The target is a DUF4854 domain-containing protein from unclassified Roseburia, possibly a single domain of it.

Target sequence: MEILSEKDTLIYKYTFDEQVITDDVDGDKVKASLEKSLAQQDATMQNVANSLTSYIDQDPIKVRVEYVDADGTTLCKKEYTSGN

Starting antibody Fv, with each chain numbered sequentially: VH: QVQLVQSGAEVKKPGSSVKVSCKASGGTFSNFVISWVRQAPGQGLEWMGWIVVRKGKTNYAQKFQGRVIITADESSNTAYMELNSLKSEDTAVYYCAKVRNEYVGDLPLPITGAFDIWGQGTMVTVSS VL: DIVLTQTPLSLPVSLGDQASISCRSSQSNFLLRLILQKHWYLQKPGQSPKLLIYKASNRASGVPDRFSGSGSGTDFTLKISRVEAEDLGVYFCSQSLPLLLTTFGAGTKLELK

Folding the sequences together gives this model.
Amino acid sequence: MEILSEKDTLIYKYTFDEQVITDDVDGDKVKASLEKSLAQQDATMQNVANSLTSYIDQDPIKVRVEYVDADGTTLCKKEYTSGN
Amino acid sequence: QVQLVQSGAEVKKPGSSVKVSCKASGGTFSNFVISWVRQAPGQGLEWMGWIVVRKGKTNYAQKFQGRVIITADESSNTAYMELNSLKSEDTAVYYCAKVRNEYVGDLPLPITGAFDIWGQGTMVTVSS
Amino acid sequence: DIVLTQTPLSLPVSLGDQASISCRSSQSNFLLRLILQKHWYLQKPGQSPKLLIYKASNRASGVPDRFSGSGSGTDFTLKISRVEAEDLGVYFCSQSLPLLLTTFGAGTKLELK
């Protein structure tokens, strides 16, 4: 897991070590499964975004989670804005 | 170069409160996040909560919610932890610790939650 | 309710031995396993805890290179390649959700046989 910053956004980026989407794998099912797993932590990630305003003078600040396949293809992502 | 020096040992009765101080020297206190951790005799470490000094923002462990108050005074470079409604189970050494900053790009952020500087500890004994 | 399970709880060694201490999180969620930050502390007798390893594998300032950390997901490990007398004490793993909470393992006592 890498932690990156862009402008007003802190990014939690996970790149899989090996391709998750291959010729034998239904890519839409993989993306939906990752999106469902990500959504289970919406409240937690919203709290992370809200807590960042305690350290950074930027308001609002954003937190984004990105899942990326081994070849660099984005599998899914979700963004949380402080104050929600 | 950063140091945290805590107040001395205390003996308290059940039902009372204790307020432990943690004075920082070195660095810039207003930029610190101060965490409080306790250790009962012969036992492990238990996180209690933290404060962002500059903004006064706190977050408490669920176990201590409603009993702990963490504050900071920038004019004296001192953080405080107050624990109310003391019980014999609250007998412990209480530590303050500074949260480590990590660079994300050019920003030093306390995003790892590692405690890189610790105070010497304050023994609080609760007995009738 | 997230629990960190350290194994072993007691690790008797001879000086010069290799030592390995494991920490396992009860966290089952894939995202949380990735974003939770993993650390190791040493508490020598009569002293405050000291940070050894942060972010699973980064040695804190002044920590010798005989200490190494590794791990991903729910499991993370501290290794000591050659135990020295100053390494004796209690080792705590910790897991932090940045800005929100910290949890500690129960500790592993590294002691002479």
């Amino acid at each position: 897991m890498e932690i990156l910053s862009e402008k007003d956004t802190l990014i939690y980026k996970y790149t899989f070590d090996e391709q998750v989407i291959t010729d034998d794998v239904d890519g839409d099912k993989v993306k939906a499964s990752l999106e469902k797993s990500l959504a289970q932590q919406d409240a937690t990630m919203q709290n992370v975004a809200n807590s960042l305003t305690s350290y950074i003078d930027q308001d609002p600040i954003k937190v984004r989670v990105e899942y990326v396949d081994a070849d660099g293809t984005t599998l899914c992502k979700k963004e949380y804005t402080s104050g929600n | 170069q950063v140091q945290l020096v805590q107040s001395g040992a205390e003996v308290k009765k059940p039902g009372s409160s204790v307020k432990v101080s943690c004075k920082a020297s070195g660095g810039t206190f207003s930029n610190f996040v101060i965490s409080w951790v306790r250790q009962a005799p012969g036992q492990g470490l238990e996180w209690m909560g933290w404060i962002v000094v500059r903004k006064g923002k706190t977050n408490y462990a669920q176990k201590f919610q409603g009993r702990v108050i963490i504050t900071a005074d920038e004019s004296s470079n001192t953080a405080y932890m107050e624990l109310n409604s003391l019980k014999s189970e609250d007998t412990a050494v209480y530590y303050c610790a500074k949260v480590r900053n990590e660079y994300v790009g050019d920003l030093p952020l306390p995003i790892t939650g590692a405690f890189d500087i610790w105070g010497q500890g304050t023994m609080v004994t609760v007995s009738s | 309710d997230i629990v960190l399970t350290q194994t072993p709880l007691s690790l008797p060694v001879s000086l010069g031995d290799q030592a390995s201490i494991s920490c396992r999180s009860s966290q089952s969620n894939f995202l949380l396993r990735l974003i939770l930050q993993k650390h190791w502390y040493l508490q020598k007798p009569g002293q405050s805890p000291k940070l050894l390893i942060y972010k699973a594998s980064n040695r804190a300032s002044g920590v010798p290179d005989r200490f190494s950390g590794s791990g991903s997901g729910t499991d993370f490990t501290l290794k000591i390649s050659r135990v020295e007398a100053e390494d004796l004490g209690v080792y705590f793993c910790s897991q932090s959700l940045p800005l929100l909470l910290t949890t500690f393992g129960a500790g592993t006592k590294l002691e002479l046989k």

All structures and binding effects described here come from computation rather than experiment.

In round 1, VH R54K/G105T with VL I35L/L99G is predicted to be damaging. In the parent, VH Arg54 hydrogen-bonds to the backbone of target Tyr55, and VH Gly105 grazes target Ser5. VL Ile35 packs against target Tyr12 and Met45, and VL Leu99 against target Ser51 and Leu52. The variant cannot be placed reliably, so the cause is unresolved, and the starting design remains the parent.

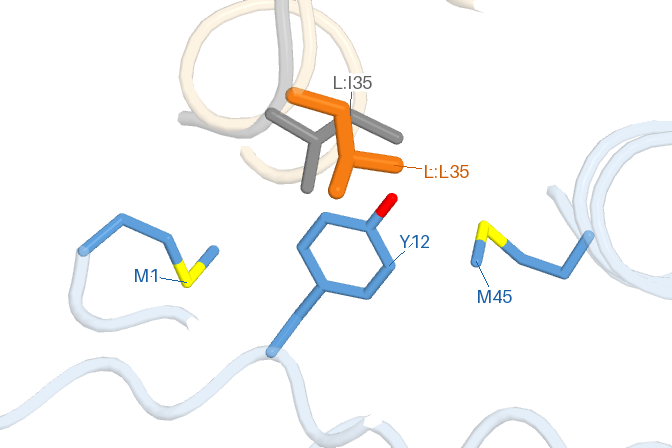
VL I35L is shown with the old side chain in gray, the new one in orange, and target Met1, Tyr12 and Met45 in blue. The close-ups each come from a single predicted structure, whose polar contacts are dashed; the text follows the consensus of the predictions, so the two can differ.

Round 2 combines VH V104L/L109I/P110W with VL L31W, and the predicted effect is strongly negative. In the parent, VH Val104 lies along target Ile3 to Ser5 and Leu10, while VH Leu109 and Pro110 meet target Ile56 and Tyr55, respectively. VL Leu31 contacts target Gln41, Met45 and Val65. The tryptophans may be too bulky for these occupied sites, but no dependable model of the complex emerges to confirm this.

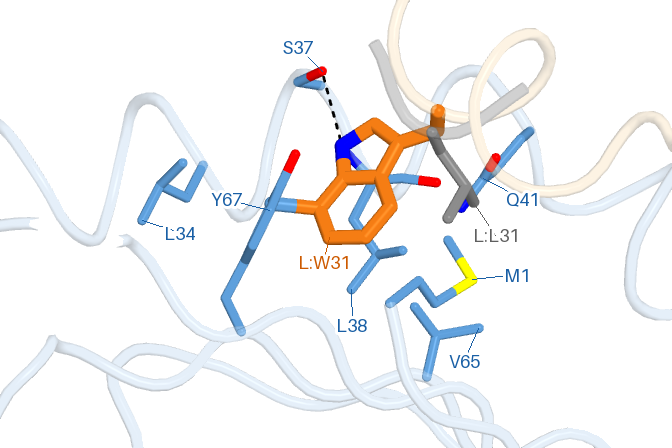
VL L31W is shown near target Leu34, Leu38, Gln41, Val65 and Tyr67.

VH K55T/L107R, in round 3, is computed to be favorable. The edited residues do not explain why. VH Thr55 gives up the lysine's salt bridge to target Asp57 and its hydrogen bonds to the backbone of target Thr53 and Ile56, while VH Arg107 only brushes target Ile56 and Gln58. The gain may lie in CDR-L1, where VL Leu31 now packs against target Leu34 and forms a backbone hydrogen bond to target Tyr67, and VL Asn29 switches its hydrogen bond from target Gln40 to the Ser37 backbone. This variant becomes the parent.

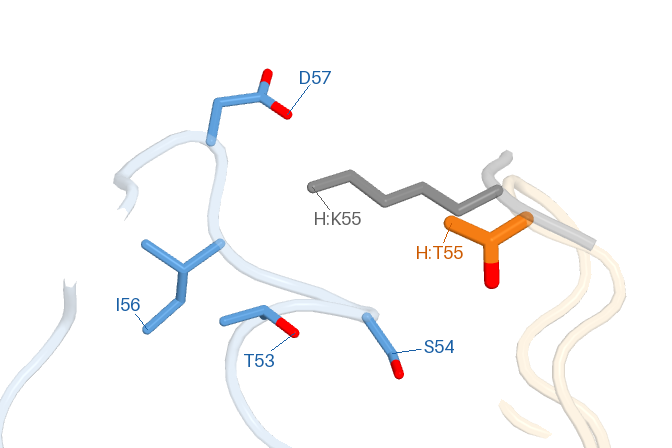
VH K55T is shown with target Thr53, Ser54, Ile56 and Asp57.

With VH P110T and VL F30L in round 4, the modelled interface deteriorates sharply. The parent's VH Pro110 rests on target Tyr55, whereas VL Phe30 makes only glancing contact with target Phe16, Leu34 and Ser37. Proline restrains a loop and offers a nonpolar ring to an aromatic face, so its loss could matter, although the variant's placement is too uncertain to tell.

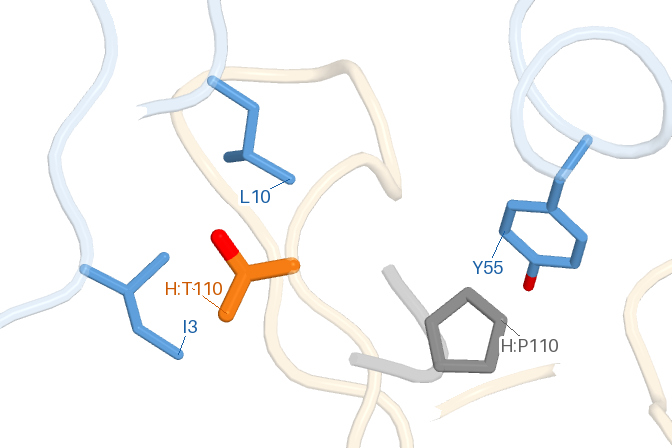
VH P110T is superimposed on the parent's pose, near target Ile3, Leu10 and Tyr55.

Round 5 introduces VH R107D/I111Y and VL L32E/L99G, a set predicted to be very harmful. It reverses the charge at VH 107, enlarges the residue that packs against target Ile3 and Leu10, and puts a carboxylate where VL Leu32 lies on target Gln41 and Thr44. It also removes the VL Leu99 side chain from target Ser51 and Leu52. Lost nonpolar packing is a plausible cause, but no reliable complex is obtained.

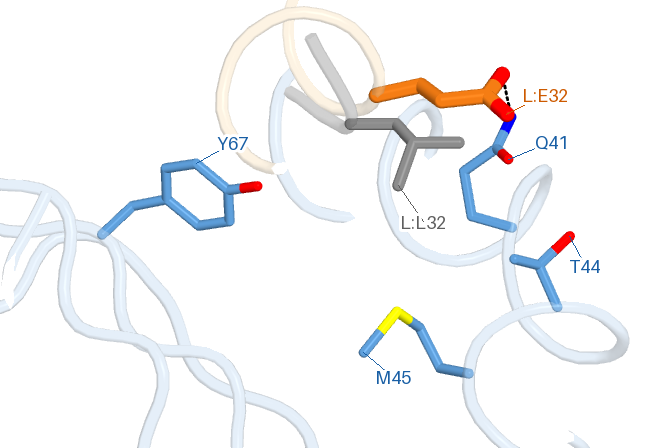
VL L32E is shown with target Gln41, Thr44, Met45 and Tyr67.

In round 6, VH R100Q/N101P/P108F with VL P98Q is predicted to be tolerated, with no clear change. None of the new VH residues holds a steady contact, and those they replace at most skim target Tyr55. VL Gln98 hydrogen-bonds to target Tyr12, which the proline hardly reached. Gains elsewhere, including a hydrogen bond from VH Arg107 to target Ser5, may be offset by losses such as VH Val104 packing on the same serine. The parent is unchanged.

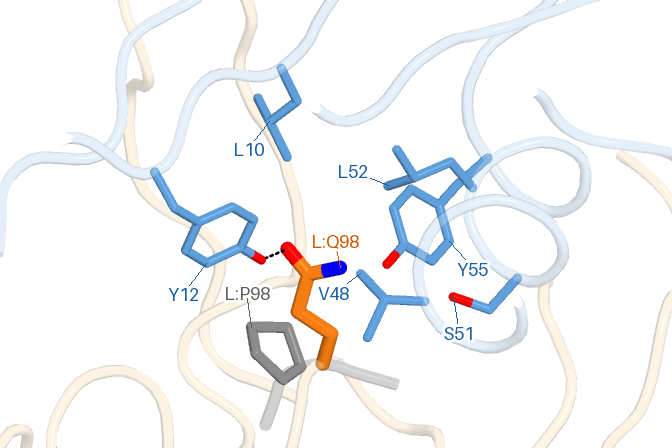
VL P98Q is shown among target Tyr12, Val48, Ser51 and Tyr55.

The predicted effect of VH N31K with VL L34Y, in round 7, is negative. VH Lys31 adds a backbone hydrogen bond to target Tyr55, and VH Arg54 gains a salt bridge to target Asp57. However, VL Leu34 packs against target Tyr14, Phe16 and Tyr67, and its tyrosine replacement loses Tyr67. This aromatic cluster may suit a compact aliphatic side chain better than another ring.

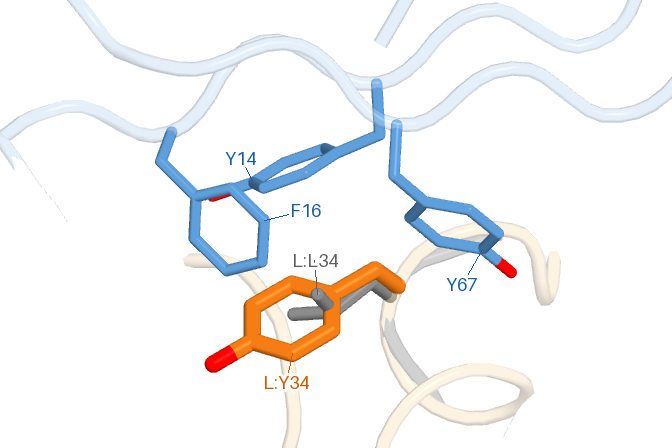
VL L34Y is shown against target Tyr14, Phe16 and Tyr67.

Round 8 tests VL F30W/I35V, which is computed to be unfavorable. VL Trp30 packs more fully against target Phe16 and Leu34 than the phenylalanine does. The shorter VL Val35 keeps target Tyr12 and Tyr67 and picks up Met1, but loses Met45 and Val65. Reduced reach at VL 35 may be responsible, though a cost from the tryptophan cannot be excluded.

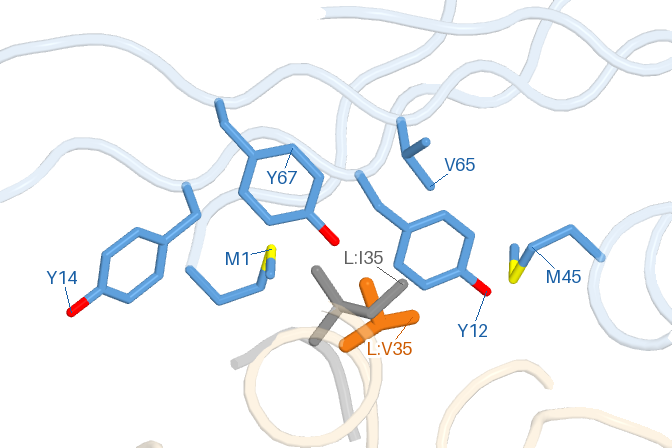
VL I35V is shown with target Met1, Tyr12, Met45, Val65 and Tyr67.

In round 9, VH V52A with VL P98D is predicted to be highly advantageous. Where VL Pro98 only grazes target Tyr12, the aspartate packs against target Val48 and Tyr55 and hydrogen-bonds to Ser51 and Tyr55. A carboxylate is a good acceptor for such hydroxyl groups. VH Ala52 trades the valine's contact with target Tyr55 for Ser54, and VH Lys57 gains a hydrogen bond to target Thr53. The aspartate is the more evident contributor, but the edits are not separated, and both pass into the new parent.

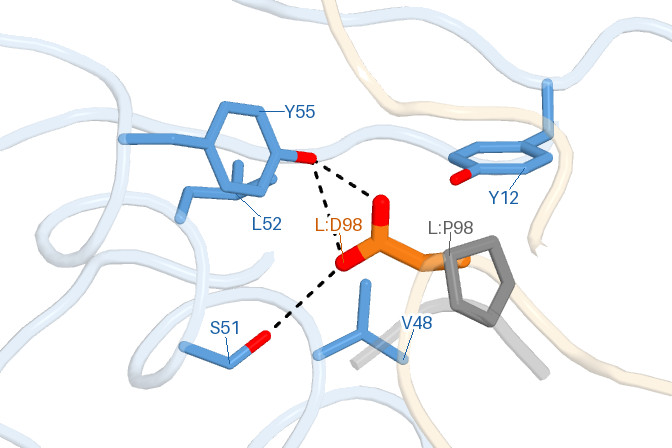
VL P98D is shown with target Tyr12, Val48, Ser51 and Tyr55.

The modelled interface deteriorates with VH K57S/L109V in round 10. VH Ser57 stays against target Ser54 but lacks the lysine's hydrogen bond to Thr53. VH Val109 keeps target Ile56 and loses Tyr55, which also loses packing from VH Ile111 and VL Asp98. Together, the shorter side chains appear to loosen the hold around this tyrosine.

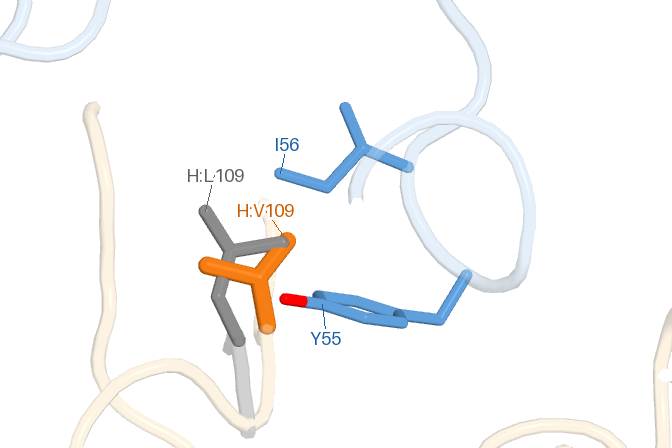
VH L109V is shown beside target Tyr55 and Ile56.

VL N29L/L31I/L32S/D98N, in round 11, is predicted to be severely damaging. VL Leu29 cannot reproduce the asparagine's hydrogen bonds to target Ser37. VL Ile31 loses target Leu34, and VL Ser32 loses target Thr44. VL Asn98 keeps the hydrogen bond to target Tyr55, but neither the packing against it nor the bond to Ser51. Every edit removes something, so the penalty may be cumulative.

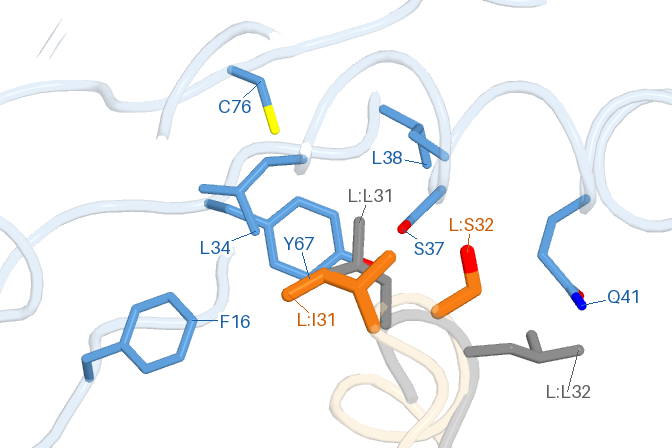
VL L31I/L32S is shown with target Leu34, Ser37, Leu38, Gln41 and Tyr67.

Round 12 pairs VH R107S with VL L32H and is computed to be strongly unfavorable. VH Ser107 loses the arginine's faint contact with target Ile56 and Gln58. VL His32 retains the leucine's packing on target Gln41 and Thr44 and even adds a hydrogen bond to Gln41. These contacts do not account for so large a penalty.

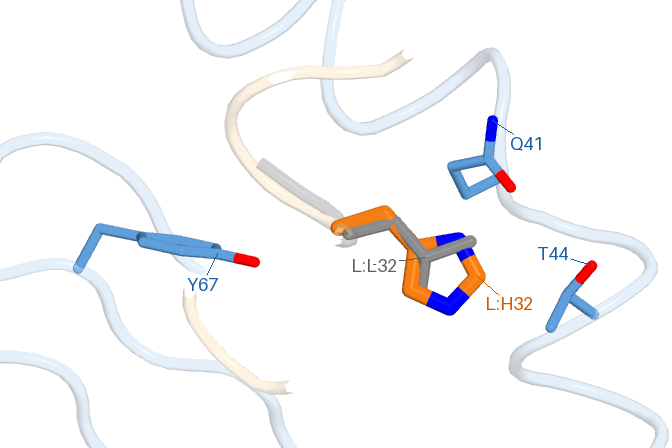
VL L32H is shown with target Gln41, Thr44 and Tyr67.

For VL L31R/L99V in round 13, the predicted effect is markedly negative. VL Arg31 preserves the backbone hydrogen bond to target Tyr67 but loses target Leu38, and its neighbor VL Leu32 loses target Thr44. VL Val99 packs on target Tyr55 as the leucine does. The likelier cause is therefore the charge placed in the largely nonpolar site between target Leu34, Leu38 and Tyr67.

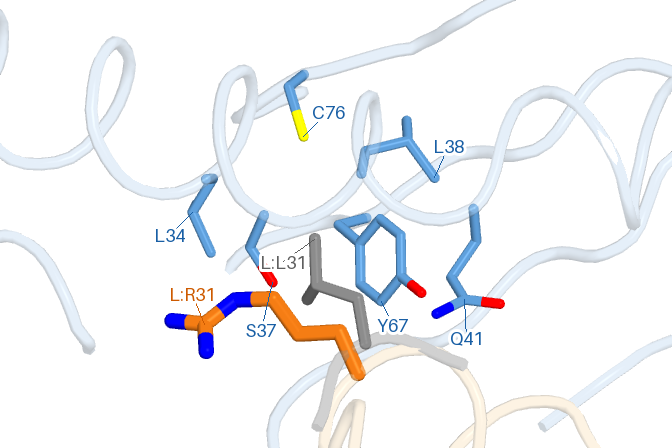
VL L31R is shown among target Leu34, Ser37, Leu38 and Tyr67.

In round 14, VH R54K/I111L is predicted to be harmless, leaving the design about level with the parent, which is retained. VH Lys54, like the arginine, makes only marginal contact with target Tyr55 and Asp57. VH Leu111 keeps target Ile3 and Tyr55 and adds Leu10. Both edits conserve side-chain character, and the result suggests that R54K may not be what drives the loss in round 1, albeit on a different parent.

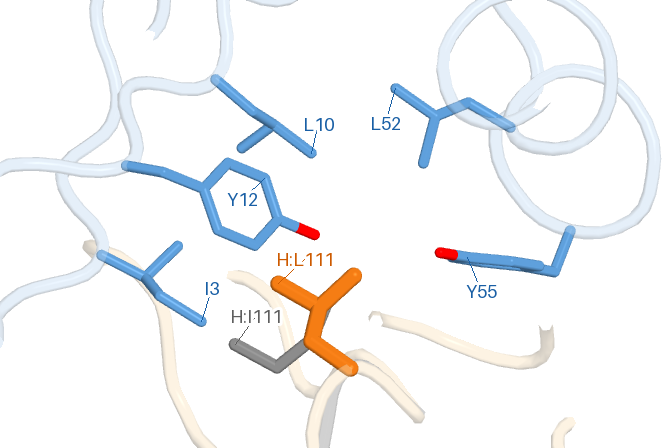
VH I111L is shown with target Ile3, Leu10 and Tyr55.

Round 15 applies VH A52R and VL L101F, and the modelled interface deteriorates greatly. VH Arg52 leaves target Ser54 to pack on Tyr55 and hydrogen-bond to its backbone. Meanwhile VH Thr55 loses target Ser54, VH Lys57 loses target Thr53, and VH Leu109 loses target Tyr55, which suggests that the long side chain displaces its neighbors. VL Phe101 loses the leucine's slight contact with target Thr44.

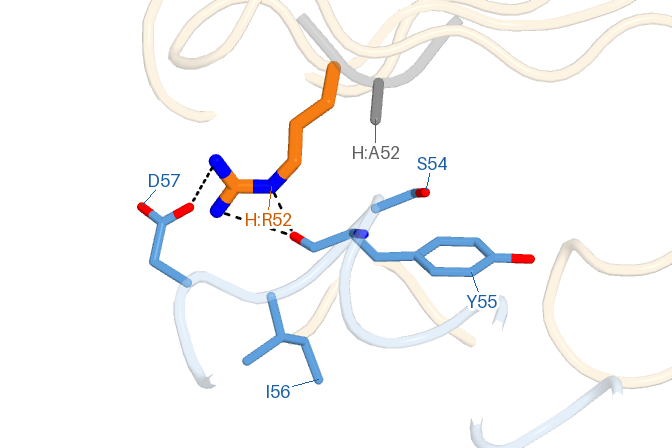
VH A52R is shown with target Ser54, Tyr55, Ile56 and Asp57.

In round 16, VH T55K/I111V with VL R33Q/I35M is predicted to be helpful. The restored VH Lys55 replaces the threonine's hydrogen bond to the target Ser54 backbone with bonds to the Thr53 and Ile56 backbone and a salt bridge to Asp57. VH Arg54 also regains its bond to the target Tyr55 backbone. The flexible VL Met35 keeps target Met1 and Tyr67 and adds Tyr12. VH Val111 keeps target Ile3 but loses Tyr55, and VL 33 has no steady contact before or after. The lysine and methionine are plausible contributors, though neither is isolated, and all four edits are kept.

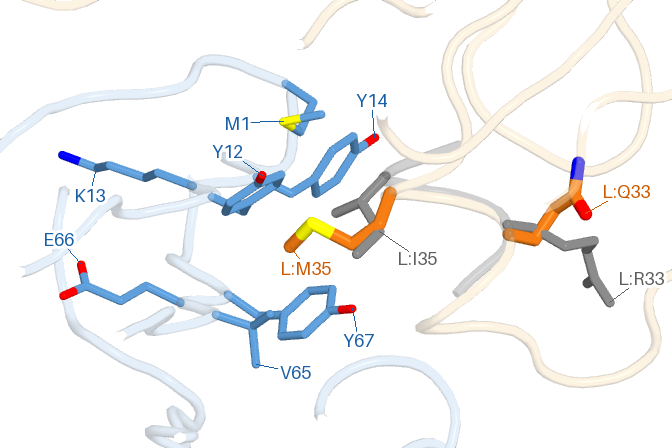
VL R33Q/I35M is shown with target Met1, Tyr12, Tyr14 and Tyr67.

The round 16 variant is the best design overall, with a confidently modelled interface and a large predicted advantage over the start. It carries VH V52A/L107R/I111V and VL R33Q/I35M/P98D.

Final design: VH: QVQLVQSGAEVKKPGSSVKVSCKASGGTFSNFVISWVRQAPGQGLEWMGWIAVRKGKTNYAQKFQGRVIITADESSNTAYMELNSLKSEDTAVYYCAKVRNEYVGDRPLPVTGAFDIWGQGTMVTVSS VL: DIVLTQTPLSLPVSLGDQASISCRSSQSNFLLQLMLQKHWYLQKPGQSPKLLIYKASNRASGVPDRFSGSGSGTDFTLKISRVEAEDLGVYFCSQSLDLLLTTFGAGTKLELK

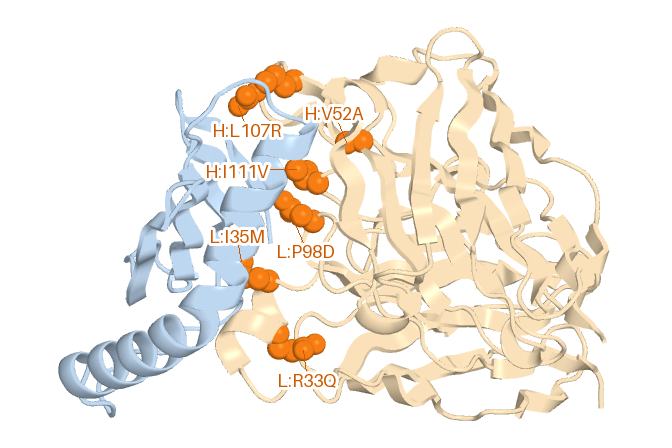
The whole final complex is shown with the target in pale blue, the binder in pale orange, and side chains that differ from the start as orange spheres.

The predictions favor a binder that covers the target's nonpolar patches with aliphatic side chains and places polar groups beside suitable partners. In CDR-L1, this means VL Leu31 against target Leu34, Leu38 and Tyr67, VL Leu32 against target Gln41 and Thr44, and VL Leu34 in the target's aromatic cluster. A long nonpolar residue at VL 35 reaches target Met1, Tyr12 and Tyr67. In CDR-L3, VL Asp98 supplies an acceptor for target Tyr12 and Tyr55, flanked by leucines that cover target Met45, Val48 and Tyr55.

On the VH side, the predictions favor Leu109 and Pro110 against target Tyr55, and aliphatic residues at 104 and 111 near target Ile3. They also favor a small residue at VH 52 beside target Ser54, and retaining VH Arg107, which ends up bonded to target Ser5. Basic residues at VH 54 and 55 suit target Asp57 and the nearby backbone, although round 3 shows that the lysine is dispensable.

Changes to avoid, all inferred from combined edits, are charge or extra bulk at VL 31, polar residues at VL 32, a long side chain at VH 52, loss of VH Pro110, and shortening of VH 109 or VL 35. An added hydrogen bond does not by itself signal stronger predicted binding, particularly when nearby packing is lost.